# Mutations in a minibinder against a putative restriction endonuclease domain-containing protein

The target is a bacterial putative restriction endonuclease domain-containing protein.

Target sequence: MIRSKSRLAYYASGNLTIYYNAEQLKKRDFCGSDFFVVLDTEKRPRKSWVVWGEQGKYPDVIVEILSDSTANIDRNNKKILYQNTFRTPNYFGFDPNTLELQGFRLIDGQYQAISPNEQGYLWSEQLGLYLGIFDRKLRYFTADGQLVPTPQEAELQQRQAKEQALLEKERERQAKEKLAQKLRELGIDPDAI

Starting binder sequence: MTRIRVMHMENPSGEEVIFFLLQFRREVHDQGIEGKDFRILTVFYDDGSVDIFLDLFRPIKLR

Predicted starting complex, target first:
Amino acid sequence: MIRSKSRLAYYASGNLTIYYNAEQLKKRDFCGSDFFVVLDTEKRPRKSWVVWGEQGKYPDVIVEILSDSTANIDRNNKKILYQNTFRTPNYFGFDPNTLELQGFRLIDGQYQAISPNEQGYLWSEQLGLYLGIFDRKLRYFTADGQLVPTPQEAELQQRQAKEQALLEKERERQAKEKLAQKLRELGIDPDAI
Amino acid sequence: MTRIRVMHMENPSGEEVIFFLLQFRREVHDQGIEGKDFRILTVFYDDGSVDIFLDLFRPIKLR
């Protein structure tokens, strides 16, 4: 079962602009990030992440989804920004066309590549979970390597378990009825024991 | 602007919210919606529930 860190305040969002310099709000001092998480911060909605309005906090985890329109120079520039200015502890890049997933952890101010485990999954110490590829999609896995279902998958699994339990109950009822019928054919009252 | 509620969670863990957002962000990318045309908004309520909205800044056809 998913272990909760719900006691910790956090914020997560997709495709919000991050403003990191109050005095220069030109395009060089903001960044669009595909997905980020800030830990130990107030749970409230935001239309952007404004660092100077958030006690100087930067994202703890960033995931970039690479697209055909993203130039390699822009990707490298973002990686340098995350390493040197944001100092984001965990940074991941996923290419949905090649299904390549790269992860980096910040060690002494420098990103070091995260080595995959034997299943090919990348550990995020900030999230306490693995990221990996399943069914051509970026997915996450528990620390013991179990795929975490989407909400839709979890709902289907619950429905299937319920249906299977009902089928097993019906099989048991029918088996009891067949036995009772056989006992009656032999002149034995099925309820007499 | 069009706002679509894409998920409601009654009492989710932080991990459940975070990983739904990651999965959903990937799905928006798969729909071919450009980054300038949307945002994903996470709303936390006092009762511990969470809504996730997709804000579309232009009319967009979904595949």

All structures and binding outcomes described here are computed predictions, and none comes from an assay.

## G14F

Binder G14, in the first helix, only grazes target Y10. With phenylalanine in its place the modelled interface improves, and this variant becomes the incumbent, the design on which further mutations are made. The ring lies against target R7, Y10, V37, L39 and L127, although binder I18 loses contact with Y10 and V37. The gain probably comes from covering a largely nonpolar patch that glycine cannot reach.

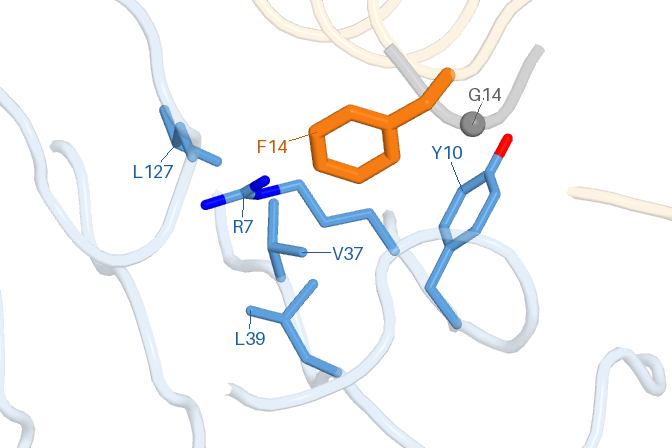
G14F beside target R7, Y10, V37, L39 and L127, with the old residue gray, the new one orange and the target's residues blue. Dashes in these pictures mark polar contacts in a single prediction; some don't hold up in repeat predictions, and the text doesn't count them.

## R26L

Further along the helix, leucine replaces binder R26, which rests against target P96. The variant is a better predicted binder, and the mutation is carried forward. L26 meets target I65 and F94, hydrophobic residues that presumably suit a nonpolar side chain better than a charged one.

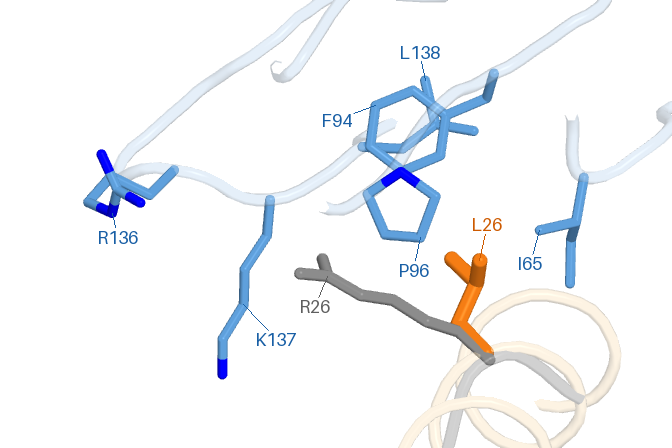
R26L with target I65, F94, P96 and L138.

## R39V

Binder R39, in the second strand, touches target L16 and K47, close to the lysine's like charge. Valine here is predicted to diminish binding sharply, so arginine stays. The variant cannot be placed reliably on the target. Any relief from repulsion may be outweighed by losing the reach of the long arginine side chain.

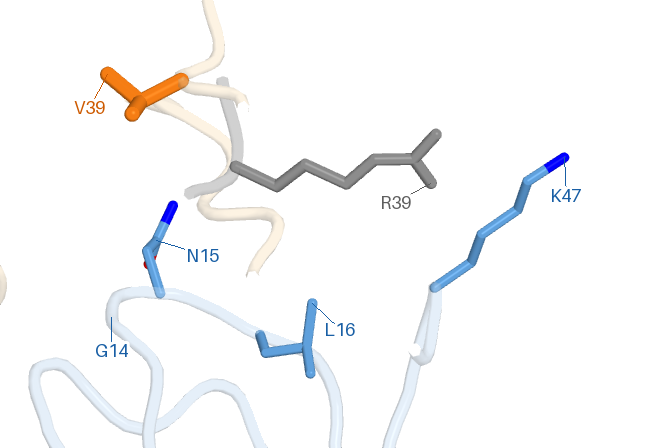
R39V laid onto the incumbent's pose, with target G14, N15, L16 and K47.

## R25D

This mutation reverses the charge of binder R25, a helix residue that contacts target I65 and holds target D34 through a salt bridge and a hydrogen bond to its backbone. The variant scores far below the incumbent and is set aside. No dependable binding mode emerges, plausibly because aspartate replaces the ion pair with two like charges.

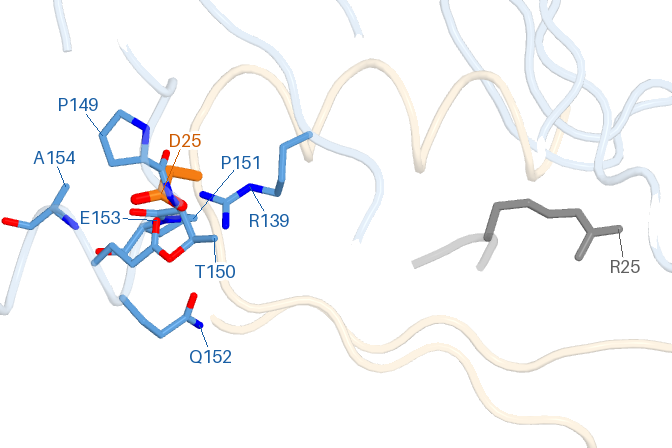
R25D superimposed on the incumbent's pose, with target R139 and P149 through A154.

## E15K

Lysine replaces binder E15, which sits early in the helix against target L129. The change is expected to reduce affinity greatly and is not kept. The model settles on no convincing complex. The introduced positive charge may be unfavorable here, but the contact with L129 does not explain so large an effect.

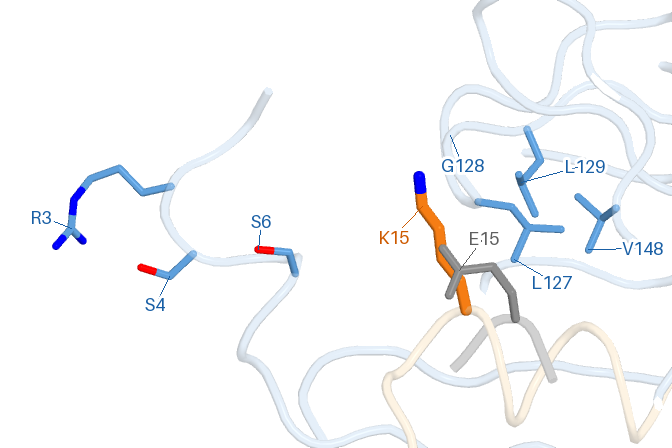
E15K with target R3, S4, S6, L129 and V148.

## F19W

Binder F19, a helix residue lying against target R139, Y140 and T150, is enlarged to tryptophan. Predicted binding is essentially unchanged, and the incumbent stands. W19 keeps target Y140 and T150 while exchanging R139 for P151, so the larger ring seems to shift contacts without adding much.

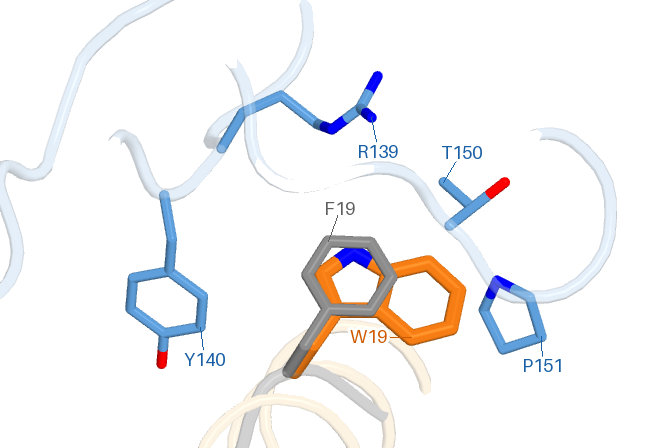
F19W with target R139, Y140, T150 and P151.

## S13V

In the loop before the helix, binder S13 makes only glancing contact with target Y10. Mutating it to valine gives a much poorer predicted binder, and serine is retained. The variant's placement is uncertain, and such a slight contact does not account for the loss. One possibility is that a β-branched side chain disturbs the turn into the helix.

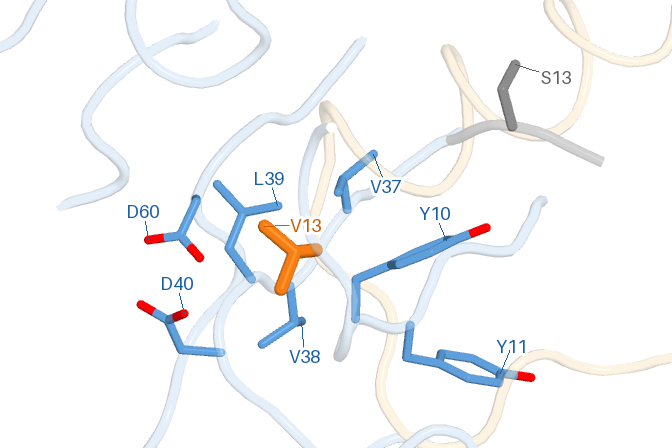
S13V overlaid on the incumbent's pose, with target Y10, Y11, V37 and L39.

## F44G

Glycine removes the ring of binder F44, which extends from the second strand onto target Y10, Y11 and K43. The modelled interface deteriorates severely, and the mutation is dropped. G44 forms a backbone hydrogen bond with target K43, but the ring's contacts disappear, as does the packing of binder T42 against target Y11. The new bond apparently cannot replace the buried aromatic surface.

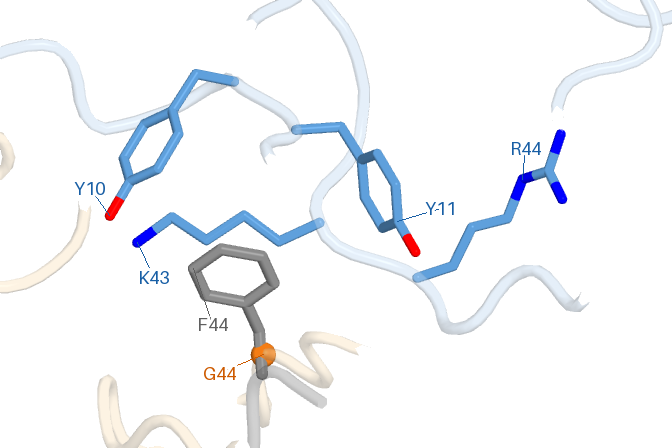
F44G with target Y10, Y11, K43 and R44.

## L21A

Binder L21, in the middle of the helix, nestles against target A12, S13 and F35. Shortening it to alanine is predicted to diminish binding substantially, so leucine remains. No trustworthy bound structure results. A methyl group is probably too small to fill this hydrophobic part of the interface.

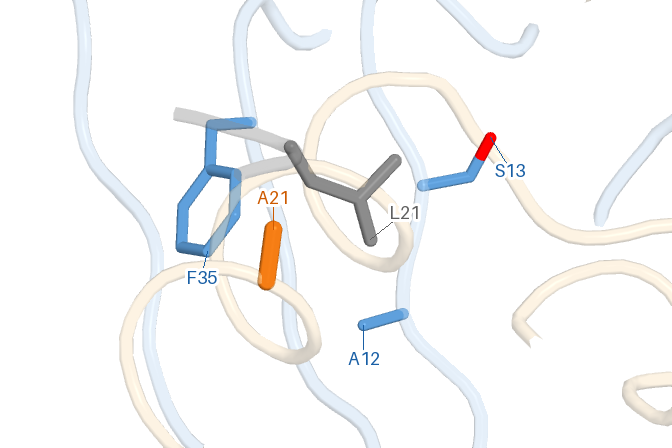
L21A laid onto the incumbent's pose, with target A12, S13 and F35.

## E15A

Binder E15, next to target L129, is now trimmed to alanine. The variant scores about level with the incumbent and does not replace it. A15 still touches L129, and binder L26 gains contact with target L138. Neither glutamate's length nor its negative charge appears necessary.

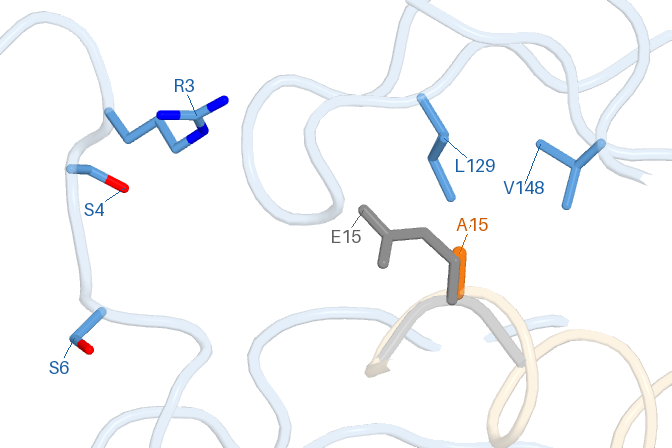
E15A with target R3, S4, S6, L129 and V148.

## E15D

Aspartate keeps the charge of binder E15 while shortening the side chain that meets target L129. Expected affinity hardly moves, and the incumbent is again retained. D15 preserves the L129 contact. Since glutamate, alanine and aspartate perform alike, the lysine result probably reflects what lysine introduces, most likely its positive charge.

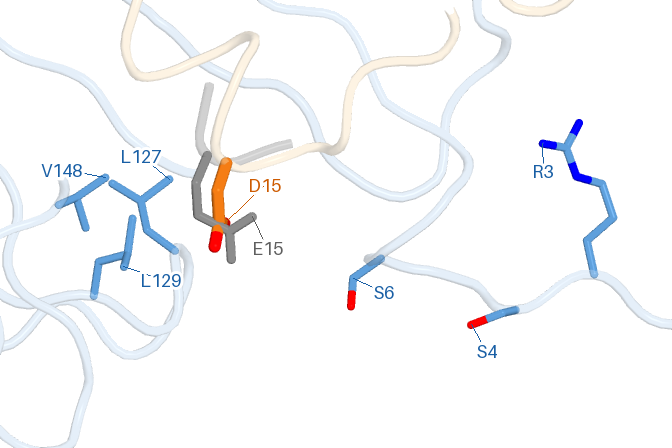
E15D with target R3, S4, S6, L127 and L129.

## L22I and I40S

This variant pairs isoleucine at binder position 22 with serine at position 40. In the helix, L22 sits among target F35, V63, L138 and Y140; in the second strand, I40 lies on target G14 and makes backbone hydrogen bonds to target S13 and G14. Together the mutations are expected to reduce affinity steeply, and neither is kept. The complex is too uncertain to show new contacts. Altered branching may fit the pocket poorly, or serine may weaken the strand's packing, but the effects cannot be separated.

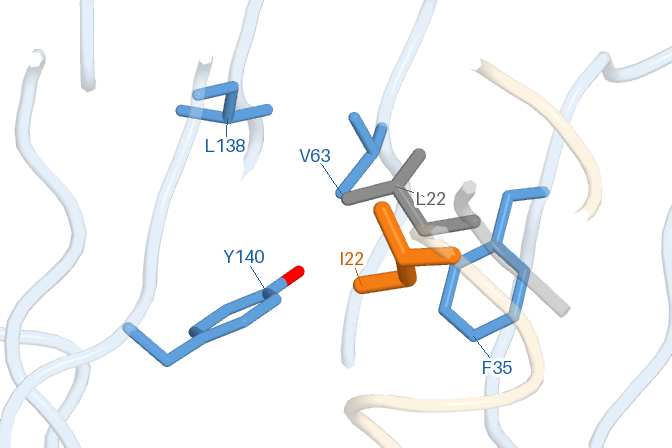
L22I with target F35, V63, L138 and Y140.

## F19T and I40V

Threonine replaces binder F19, which contacts target R139, Y140 and T150, while valine replaces binder I40, alongside target S13 and G14. The pair is predicted to boost binding, and this variant becomes the incumbent. T19 touches only target T150. V40 keeps the hydrogen bond to S13 and the packing against G14, while its backbone-to-backbone bond moves from target G14 to N15.

Elsewhere, binder I18 and F20 gain contact with target F35 and P151 respectively, and binder L22 and V43 lose target V63 and P45. The smaller side chains may let the helix and strand settle more favorably, although neither mutation can be credited alone.

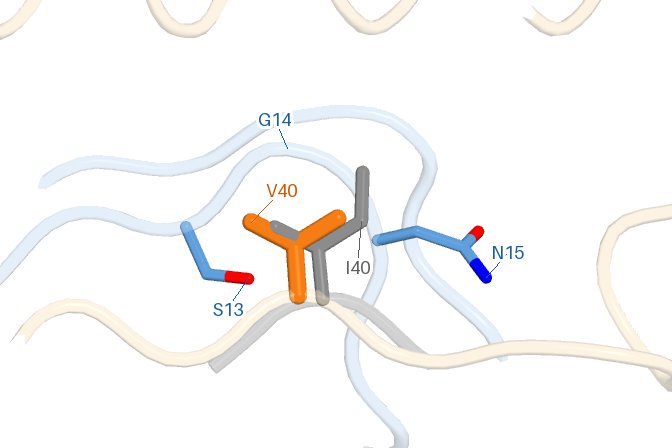
I40V with target S13, G14 and N15.

## I18E

Glutamate takes the place of binder I18, a helix residue surrounded by target F35, L127 and Y140. The result is a far poorer predicted binder, and isoleucine stays. E18 touches Y140 and forms a hydrogen bond with it, but no longer contacts F35 or L127. That bond is unlikely to repay the cost of placing a carboxylate in nonpolar surroundings.

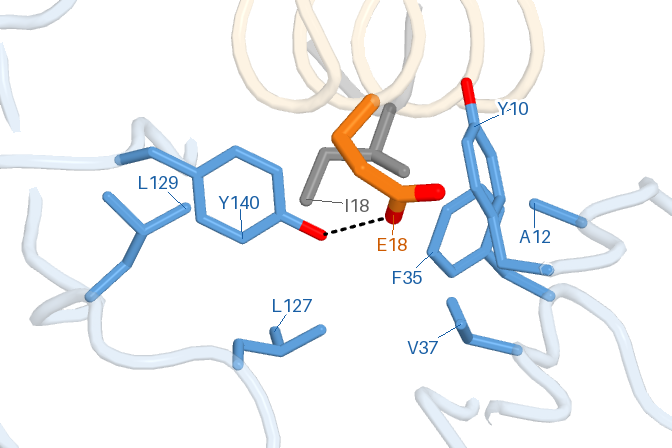
I18E with target F35, V37, L127, L129 and Y140.

## L26F

Binder L26, now in contact with target I65, F94 and L138, is changed to phenylalanine. The modelled interface is about as good as before, so the incumbent keeps leucine. F26 holds the same partners and also reaches target P96. Either hydrophobic side chain seems to cover this patch adequately.

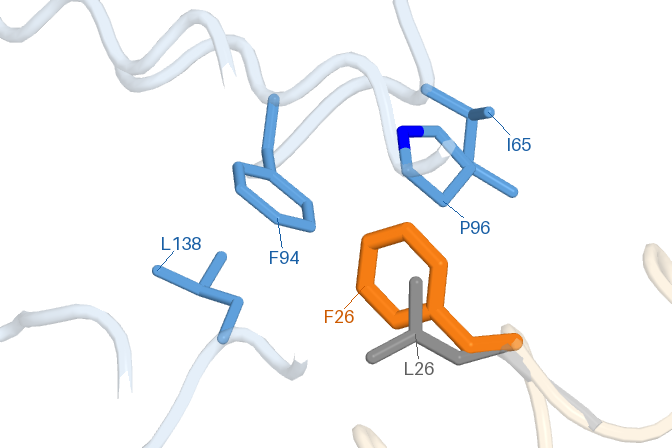
L26F with target I65, F94, P96 and L138.

## F14M

Methionine replaces binder F14, whose ring spans target R7, Y10, V37, L39 and L127. The variant scores roughly the same as the incumbent, which stays in place. M14 contacts only R7 and Y10, suggesting that covering these residues supplies much of the advantage over glycine. Greater helix propensity could also contribute for both side chains.

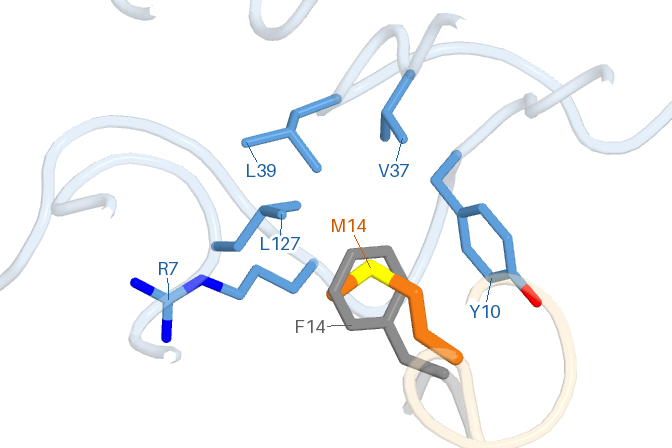
F14M with target R7, Y10, V37, L39 and L127.

## V40Y

Binder V40, which runs alongside target S13, G14 and N15, is mutated to tyrosine. This is predicted to diminish binding drastically, and valine is retained. The variant has no well-defined position on the target. A bulky ring may prevent the close approach that the backbone hydrogen bonds require.

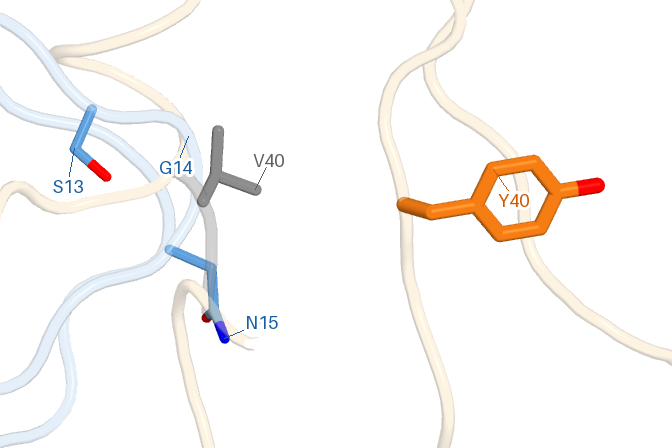
V40Y superimposed on the incumbent's pose, with target S13, G14 and N15.

## G14F, F19T, R26L and I40V together

The best design of the series carries G14F, F19T, R26L and I40V. It scores far above the starting binder, and its interface is predicted with confidence.

Final binder sequence: MTRIRVMHMENPSFEEVITFLLQFRLEVHDQGIEGKDFRVLTVFYDDGSVDIFLDLFRPIKLR

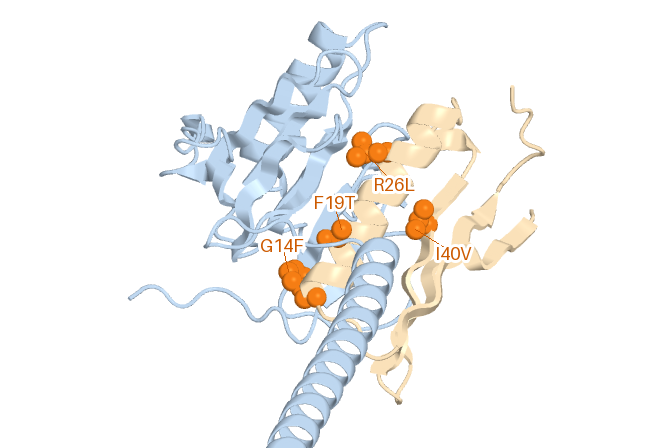
The final complex, with the target pale blue, the binder pale orange and the side chains that differ from the start as orange spheres.

The predictions favor a binder helix with a hydrophobic face: phenylalanine or methionine at position 14 against target R7 and Y10, the aliphatic I18, L21 and L22 around target F35, and leucine or phenylalanine at 26 against target I65 and F94. Binder R25 adds a salt bridge to target D34. In the second strand, they favor the long R39, an aromatic F44 over target Y10 and Y11, and a compact nonpolar residue at 40 that allows backbone bonding along target S13 to N15. Valine serves there in combination with threonine at 19, a position that does not appear to need a ring.

In the binder, the predictions argue against lysine at 15, an acidic residue at 18 or 25, valine at 13 or 39, tyrosine at 40, the pairing of L22I with I40S, and cutting back the side chain at 21 or 44.